Side-chain swaps in a minibinder against an Escherichia DUF2787 protein

The target is a DUF2787 domain-containing protein from Escherichia.

Target sequence: MLDIYPSLSLILRYIYCLVFQGASSLNVVDVNPPLRNHHSAITINFRDKSYSPEKGGYHPVEIRLINSGDTWYFDYVTDFGYVGVVYPELEKTLDFSWTDGYAWAAFAGDLPDADGIELYKLWQQNFVAYWITGVFTTSVCWE

Starting minibinder sequence: MSLEERIEQIRFEVFGVKNPEVALKVLKLFLRRARREGYRSPEEIFEWAERLKEDLARGRARRRRRRR

A model of the two together, with the target as the first chain:
């Protein structure tokens, strides 16, 4: 199993900023009690709208958290990139699953746990740095 | 084209210029996998990388729907 967690405060701060469907604010302190009782999962998508095969840009990212008991856990973190020269399409390029216990990267394949942990830490460090600069438009899907 | 130049092409094509540290790490893991699989020359490694790139680009069309 990957022993990797993004900072919980970062995810909660993100959730606070993303509950933007008409809400002017959401108290991050209330995420555990009221939101857990109403929802089993959240999927967060991060998109750089200018990302294209021709210009490059920041890869789309999808993060899913699941609720179990009083706690939210990471389900997966997936990074996507355009692949192909003639007909580029978005494909998974990195896939980290806590639920299924694997790390995978395009070309490298399934990774031993130690390599997966190291890659995730490096990826997360870069992702958080980009997120803070505001390059992503985000969307949230609650279940 | 040299091995290094071809490796940079794969890095650029898959990861772009925005994630250089991650792309380099993935590339190192790929080269280790290639050695483990018995590929020995730059030409063999590039041929395999191109095949993997084609498989990745056709992943949706070639996958049996979704991973289960």
């Amino acid at each position: 199993m990957l022993d990797i967690y993004p900072s919980l405060s970062l995810i909660l701060r993100y959730i606070y900023c993303l509950v933007f469907q008409g809400a002017s604010s959401l108290n991050v302190v209330d995420v555990n009690p009221p939101l857990r009782n109403h929802h089993s999962a959240i999927t967060i998508n991060f998109r750089d709208k200018s990302y294209s095969p021709e210009k490059g840009g920041y890869h789309p990212v999808e993060i899913r958290l699941i609720n179990s008991g009083d706690t939210w856990y990471f389900d997966y973190v997936t990074d996507f990139g355009y692949v192909g020269v003639v007909y580029p399409e978005l494909e998974k390029t990195l896939d980290f699953s806590w639920t299924d216990g694997y790390a995978w990267a395009a070309f490298a394949g399934d990774l031993p746990d130690a390599d997966g942990i190291e890659l995730y830490k490096l990826w997360q460090q870069n992702f958080v740095a980009y997120w803070i600069t505001g390059v992503f438009t985000t969307s949230v899907c609650w279940e | 084209m040299s091995l290094e130049e071809r490796i940079e092409q794969i890095r650029f094509e898959v990861f772009g210029v925005k994630n250089p540290e991650v792309a380099l790490k993935v590339l190192k893991l790929f080269l280790r996998r290639a050695r483990r699989e018995g590929y020995r020359s730059p030409e063999e490694i590039f041929e395999w990388a191109e095949r993997l790139k084609e498989d990745l680009a056709r992943g949706r069309a070639r996958r049996r729907r979704r991973r289960r």

All structures and changes in binding described here come from a computer model's assessment of predicted interfaces, and none is measured.

1. K53Y+R66D is predicted to boost binding over the starting design. In the binder's third helix, Lys53 touches only the target's Phe107. Tyr53 keeps that contact, extends to target Val83 and Gly84, and hydrogen-bonds to the Gly84 backbone. Binder position 66 has no lasting contact as either arginine or aspartate, so the tyrosine is the likelier contributor, though neither swap is tested alone. Both enter the template, the best design so far, on which the next trial is built.

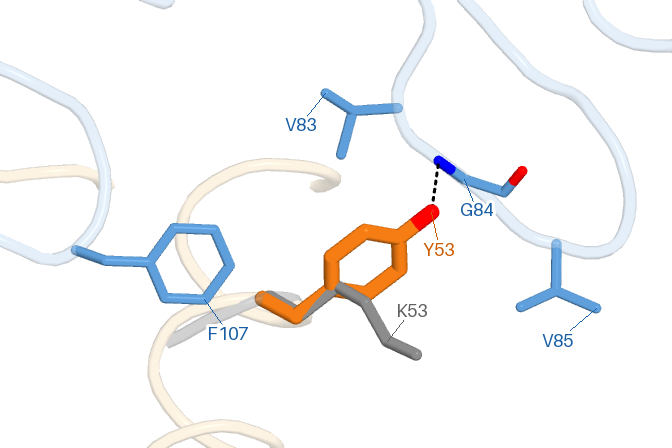
K53Y beside target Val83, Gly84, Val85 and Phe107, with the old side chain in gray, the new one in orange and target residues in blue. These views use one predicted model apiece and draw its polar contacts as dashes; some don't hold up in repeat predictions, and the text doesn't count them.

2. S41T leaves computed binding about the same. Position 41 lies in a binder loop, where neither serine nor threonine steadily engages the target, so the extra methyl group seems to have nothing to act on. The template keeps Ser41.

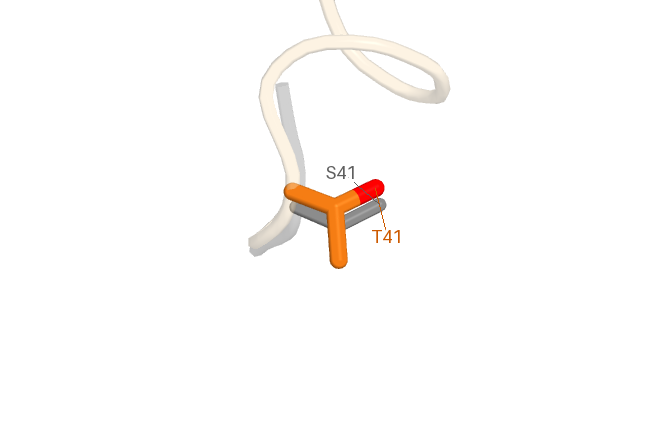
S41T, with no target residue near enough to be drawn.

3. E21T+R33V is predicted to be severely damaging. Both positions belong to the binder's second helix: Glu21 rests against target Leu122 and hydrogen-bonds to Asn126, while Arg33 meets target Ala108 and hydrogen-bonds to the Phe107 backbone. The shorter, branched replacements probably cannot span these distances, but the variant cannot be placed reliably on the target, and the loss cannot be assigned to either swap. Both are dropped.

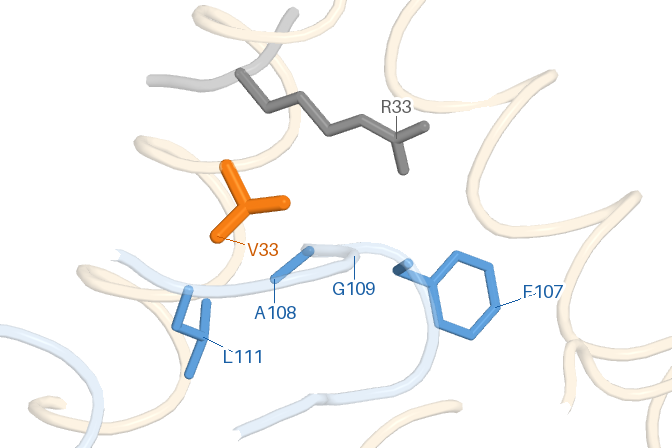
R33V near target Phe107, Ala108, Gly109 and Leu111, with the variant laid onto the earlier design's pose.

4. L56Y is expected to reduce affinity sharply. Leu56, in the binder's third helix, lies against target Val83 and Glu91. With tyrosine there, the binding arrangement becomes too uncertain to describe. A long, rigid ring with a polar tip may not fit the space that leucine occupies. Leu56 stays.

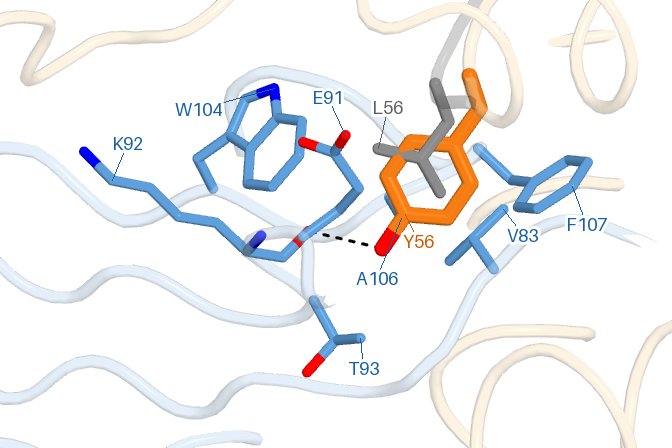
L56Y among target Val83, Glu91, Lys92, Thr93, Trp104, Ala106 and Phe107.

5. With R11F+F15L, computed binding goes up by a large margin. In the template, neither Arg11 nor Phe15 of the binder's first helix holds a steady contact. Now Phe11 meets target Phe107, and Leu15 reaches target Leu94. Binder Val14 also gains target Val83, although binder Glu21 loses its hydrogen bond to Asn126. A broader nonpolar face on this helix plausibly outweighs the lost bond. The swaps share the credit and join the template together.

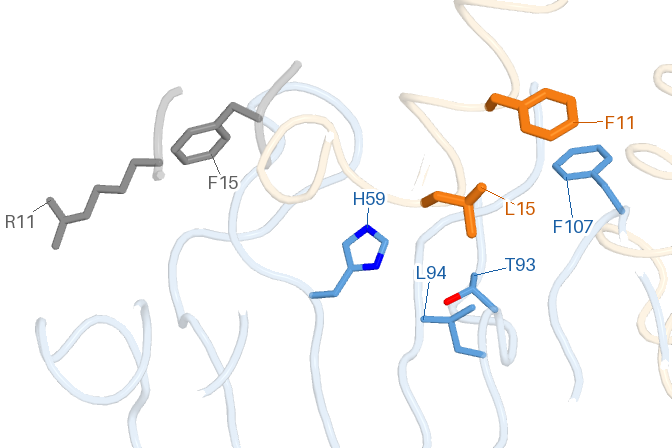
R11F+F15L with target His59, Thr93, Leu94 and Phe107, the old binder laid onto the new pose.

6. V26A is predicted to diminish binding greatly. Val26, in the binder's second helix, nestles against target Ala105 and Leu119, whereas alanine only grazes Ala108 and Leu119. Elsewhere, binder Glu21 leaves target Leu122, and binder Asn19 gains a hydrogen bond to Asn126. Trimming the valine probably leaves a hydrophobic space underfilled, so the template retains Val26.

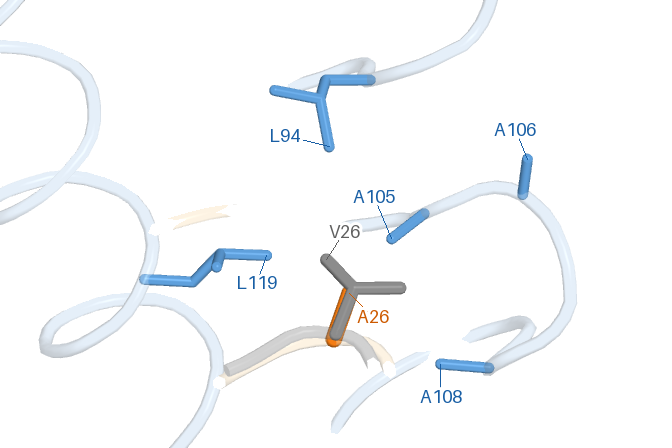
V26A facing target Leu94, Ala105, Ala106, Ala108 and Leu119.

7. R58A is predicted to be tolerated, with no clear gain. Neither side chain at this position in the binder's third helix stays in touch with the target. Contacts of binder Glu21 with target Leu122 and of binder Ala61 with target Trp104 disappear at little apparent cost. The template is unchanged.

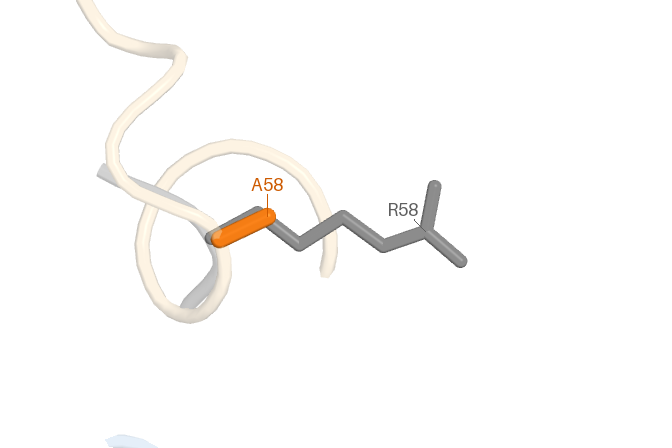
R58A, with no target residue within drawing distance.

8. P20R is expected to enhance affinity. Neither residue makes a lasting target contact from this site early in the binder's second helix, so the effect appears indirect. In the adjoining binder loop, Asn19 and the backbone of Lys18 gain hydrogen bonds to target Asn126, while Lys18 gives up target Gly57. Proline restricts backbone geometry, and replacing it may let the loop settle more favorably. Arg20 is carried forward.

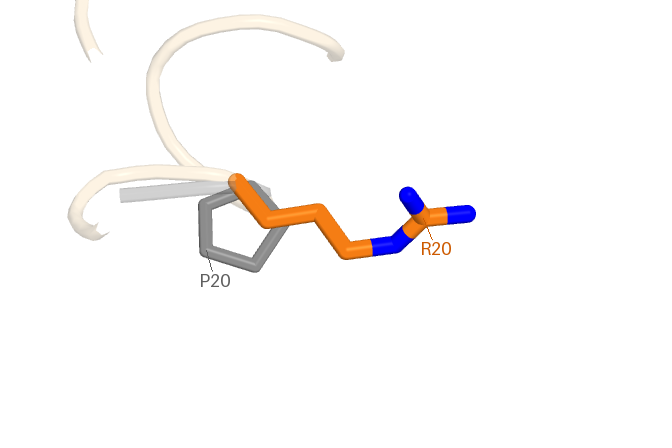
P20R, with no target residue close enough to appear.

9. R64K makes no appreciable difference to computed binding. In the binder's tail, Arg64 just brushes target Gly101, Tyr102 and Asp110. Lysine sits more firmly against Tyr102 and Asp110, but it carries the same positive charge, which may be why so little changes. The swap is not kept.

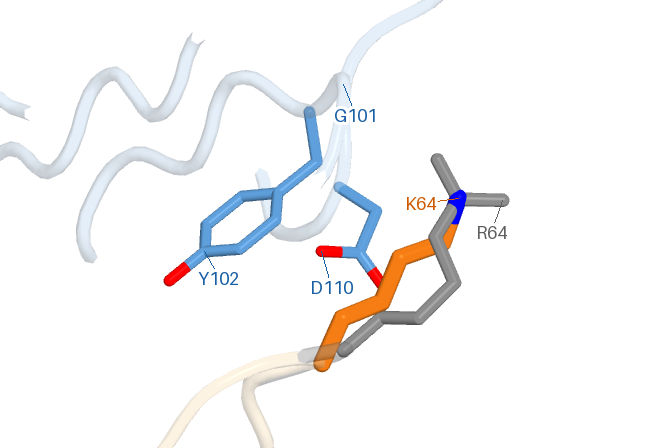
R64K alongside target Gly101, Tyr102 and Asp110.

10. Computed binding goes down steeply with V14F+Y53E. Binder Val14 fits against target Val83, Thr93 and Phe107, but the larger phenylalanine only skims His59 and Tyr82. Binder Glu53 still touches Phe107, yet lacks the tyrosine's contacts with Val83 and Gly84, including the backbone hydrogen bond. The binder also loses the contact of Leu15 with target Leu94 and the loop's bonds to Asn126. Crowding at 14, lost ring packing at 53, or both could be responsible. Neither swap is retained.

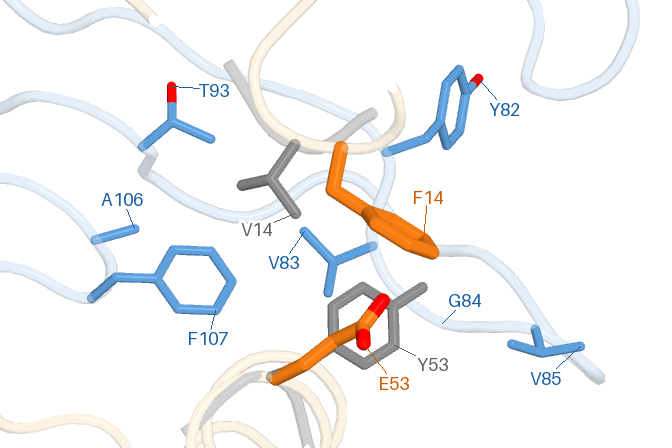
V14F+Y53E with target residues including Tyr82, Val83, Gly84, Thr93 and Phe107.

11. F11I+R65I is predicted to be roughly neutral. Each isoleucine keeps its predecessor's partner on the target, Phe107 for binder position 11 and Tyr102 for position 65. Binder Arg68 picks up target Tyr76, while binder Glu21 and Val26 lose Leu122 and Ala105, respectively. An aromatic ring thus seems dispensable at 11 when another hydrophobic group takes its place. The template stands.

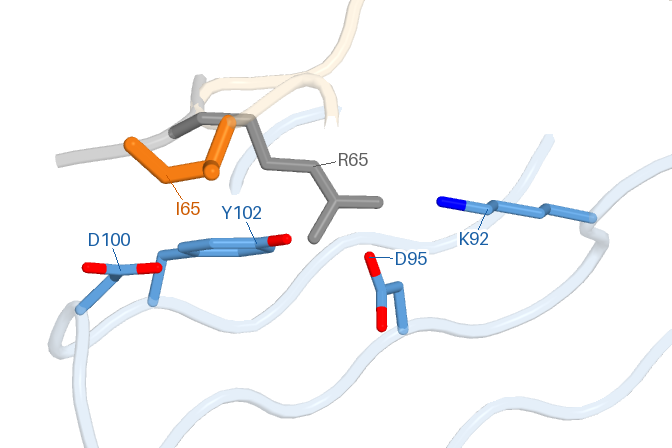
R65I near target Lys92, Asp95, Asp100 and Tyr102.

12. F11Y is predicted to be highly damaging. Binder Tyr11 still lies against target Phe107, but the interface shifts around it. Binder Leu15 leaves target Leu94, and the Lys18 backbone loses its bond to Asn126. New hydrogen bonds from binder Val14 to target His59 and from binder Glu21 to Asn126 do not compensate, nor does binder Leu56 reaching Ala106. Since isoleucine is tolerated at 11, the added hydroxyl may be too polar or too long for this site. Phe11 remains.

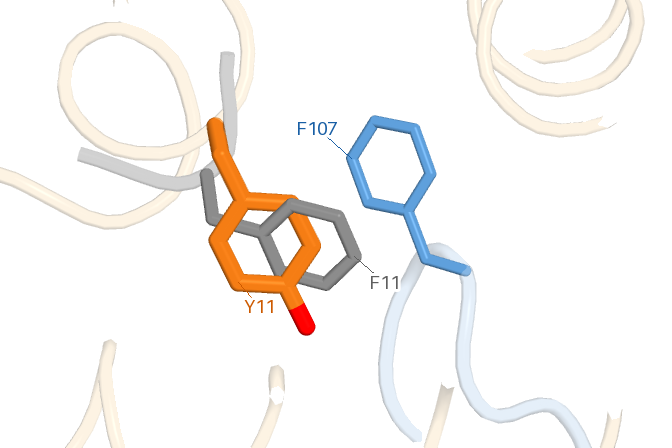
F11Y next to target Phe107.

13. F11Y+L29Y is expected to reduce affinity substantially. Here binder Tyr11 touches target Phe107 and hydrogen-bonds to the Ala106 backbone. In the second helix, Tyr29 keeps leucine's contacts with target Leu111 and Asp115, adds Leu119, and hydrogen-bonds to Glu118 and the Asp115 backbone. The binder's backbone also gains bonds to target His59, but again loses the one from Lys18 to Asn126. Extra hydrogen bonds evidently do not rescue the design. F11Y could explain the loss by itself, leaving L29Y unresolved, and both are discarded.

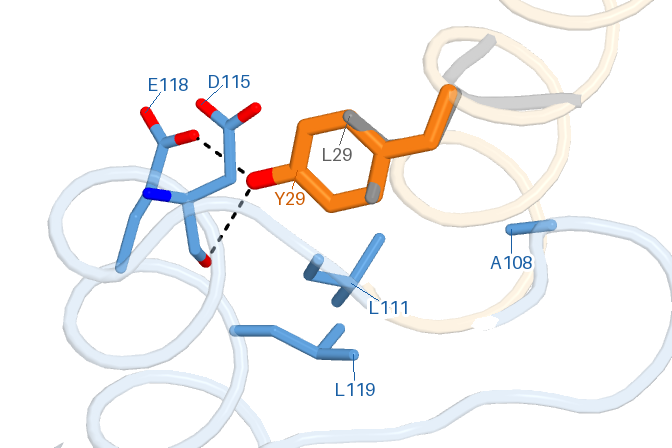
L29Y among target Ala108, Leu111, Asp115, Glu118 and Leu119.

14. With L15F+K18R, computed binding holds about level. Binder Phe15 keeps leucine's contacts with target Leu94 and Phe107 and adds Thr93 and Ala106. Binder Arg18 preserves lysine's contacts with target Tyr58, Asn126 and Tyr130 and adds a hydrogen bond to the Gly57 backbone. Meanwhile binder Leu56 gains Ala106, and Glu21 loses Leu122. The contacts do not explain why this wider footprint brings no benefit. Leu15 and Lys18 stay in the template.

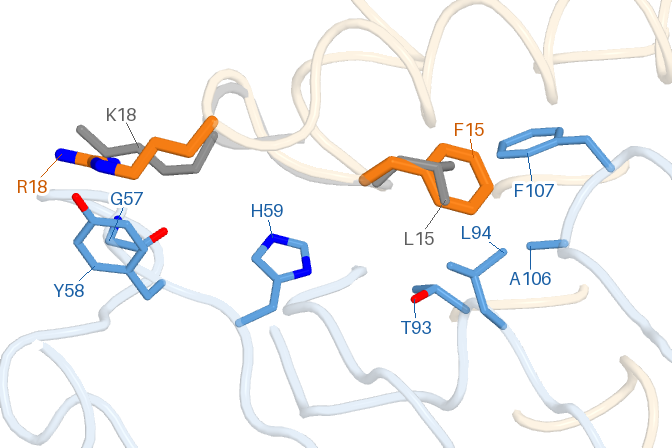
L15F+K18R with target Gly57, Tyr58, His59, Thr93, Leu94, Ala106 and Phe107.

15. V26L+F30V is predicted to diminish binding heavily. In the binder's second helix, Leu26 keeps target Leu119 but loses valine's contact with Ala105, while Val30 still touches target Phe107 and adds Ala108. The first helix loosens too, with Val14 leaving target Val83 and Thr93 and Leu15 leaving Leu94, despite new polar contacts elsewhere. Redistributing bulk may alter how the helices sit on the target, though the swaps cannot be judged separately. The template keeps Val26 and Phe30.

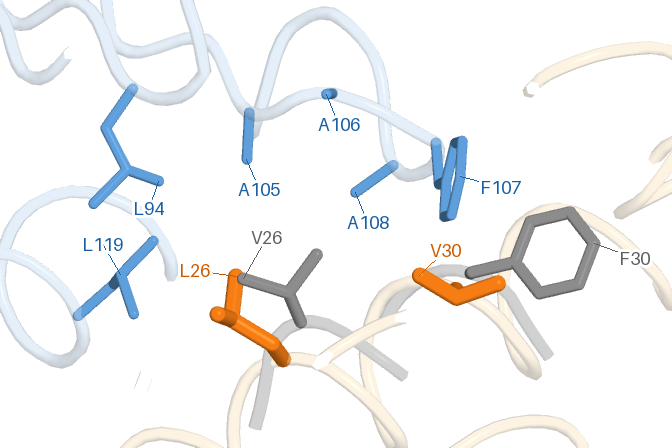
V26L+F30V facing target Leu94, Ala105, Ala106, Phe107, Ala108 and Leu119.

16. R67I is expected to leave affinity essentially unchanged. Arg67 in the binder's tail touches target Asp100, whereas isoleucine finds no regular partner. Binder Arg64 settles against target Tyr102, suggesting that the tail can trade one contact for another at little cost. The swap is not adopted.

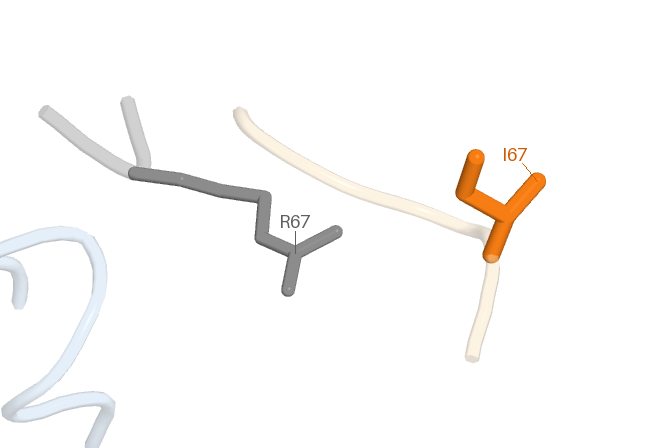
R67I with the old binder laid onto the new pose and no target residue near enough to show.

17. R67K is predicted to be tolerated without being advantageous. Lysine keeps the positive charge but weakens the contact with target Asp100 to a glancing one. Binder Arg68 gains contact with target Tyr76, a hydrogen bond to Thr78 and a salt bridge to Asp95, while binder Glu21 loses Leu122. Polar contacts from a presumably mobile tail may add little because they compete with water. Arg67 stays.

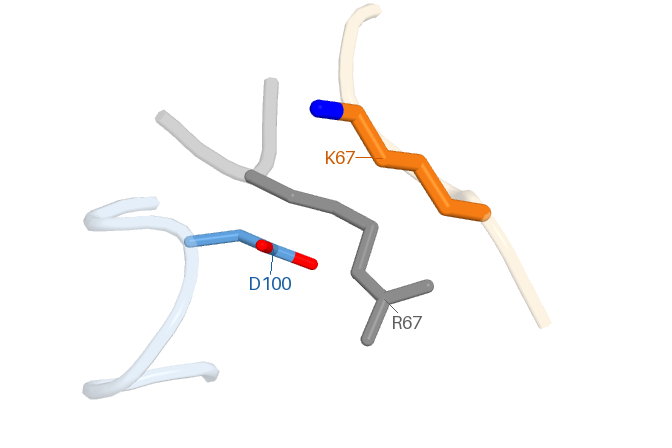
R67K near target Asp100, the old binder laid onto the new pose.

18. A57S+R65E hardly moves computed binding. In the binder's third helix, serine is apparently small enough to keep alanine's contact with target Val83. In the tail, Glu65 reverses the charge and gives up arginine's contact with target Tyr102. Unless the two effects cancel, that contact matters little. The template is left as it is.

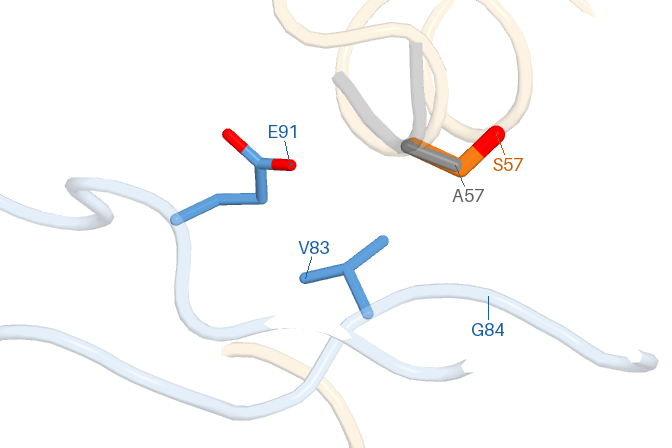
A57S beside target Val83, Gly84 and Glu91.

19. L29E+L56I is predicted to diminish binding. Binder Glu29 still touches target Leu111 and Asp115, but places a negative charge close to that aspartate. Binder Ile56 retains target Val83 and Glu91 and adds Ala106 and Phe107. New salt bridges, from binder Lys25 to Asp115 and from binder Arg64 to Asp110, do not make up the difference. Charge repulsion is a plausible cause, although isoleucine's different branching may also matter. Neither swap is kept.

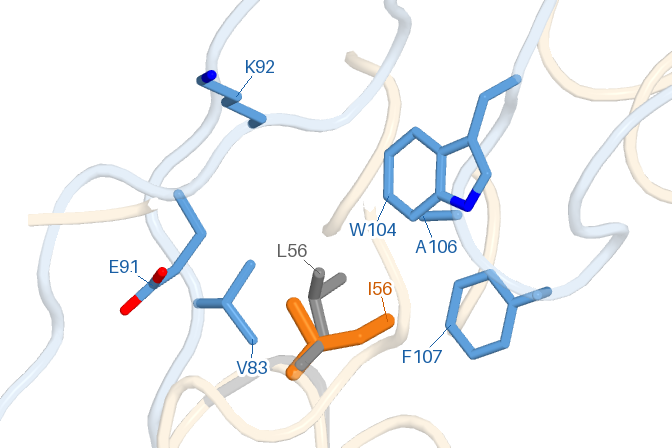
L56I among target Val83, Glu91, Lys92, Trp104, Ala106 and Phe107.

The best design overall carries R11F+F15L+P20R+K53Y+R66D, from trials 1, 5 and 8. It is predicted to bind far better than the starting design, and its interface is modelled with confidence.

Final sequence: MSLEERIEQIFFEVLGVKNREVALKVLKLFLRRARREGYRSPEEIFEWAERLYEDLARGRARRRRDRR

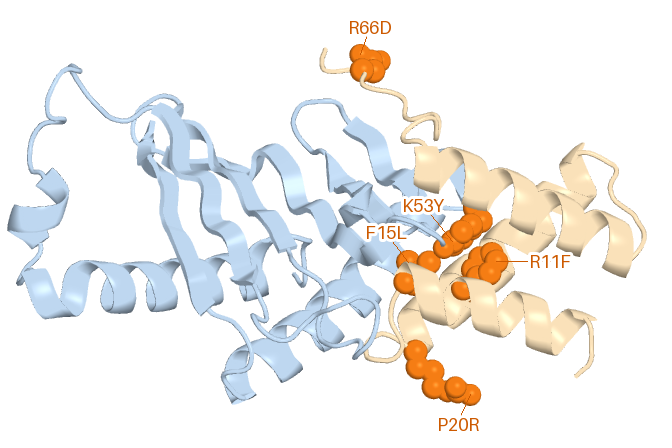
The whole final complex, with the target in pale blue, the binder in pale orange and side chains that differ from the start as orange spheres.

The predictions favor a binder that surrounds target Phe107 with hydrophobic side chains from all three helices: Ile10, Phe11, Val14, Leu15, Phe30, Leu52 and Tyr53. Position 11 suits phenylalanine or isoleucine, and position 15 suits leucine or phenylalanine reaching target Leu94. Tyr53 offers both a ring for packing and a hydrogen bond to the target's Gly84 backbone. Nearby, fit appears strict, with binder Val26 preferred against target Ala105 and Leu119, and binder Leu56 against Val83 and Glu91.

Around this patch, the favored design uses polar groups. The binder's Lys18 backbone and Asn19 bond to target Asn126, apparently helped by arginine in place of proline at 20. Binder Lys25 and Arg32 pair with target Glu118 and Asp115, and binder Arg33 bonds to the Phe107 backbone.

The predictions argue most directly against tyrosine at binder positions 11 or 56 and alanine at 26. They also disfavor E21T+R33V, V14F+Y53E, V26L+F30V and L29E+L56I as pairs. Swaps tried at 41, 58 and the tail positions 64, 65 and 67 change little in computed binding, even when they create new contacts.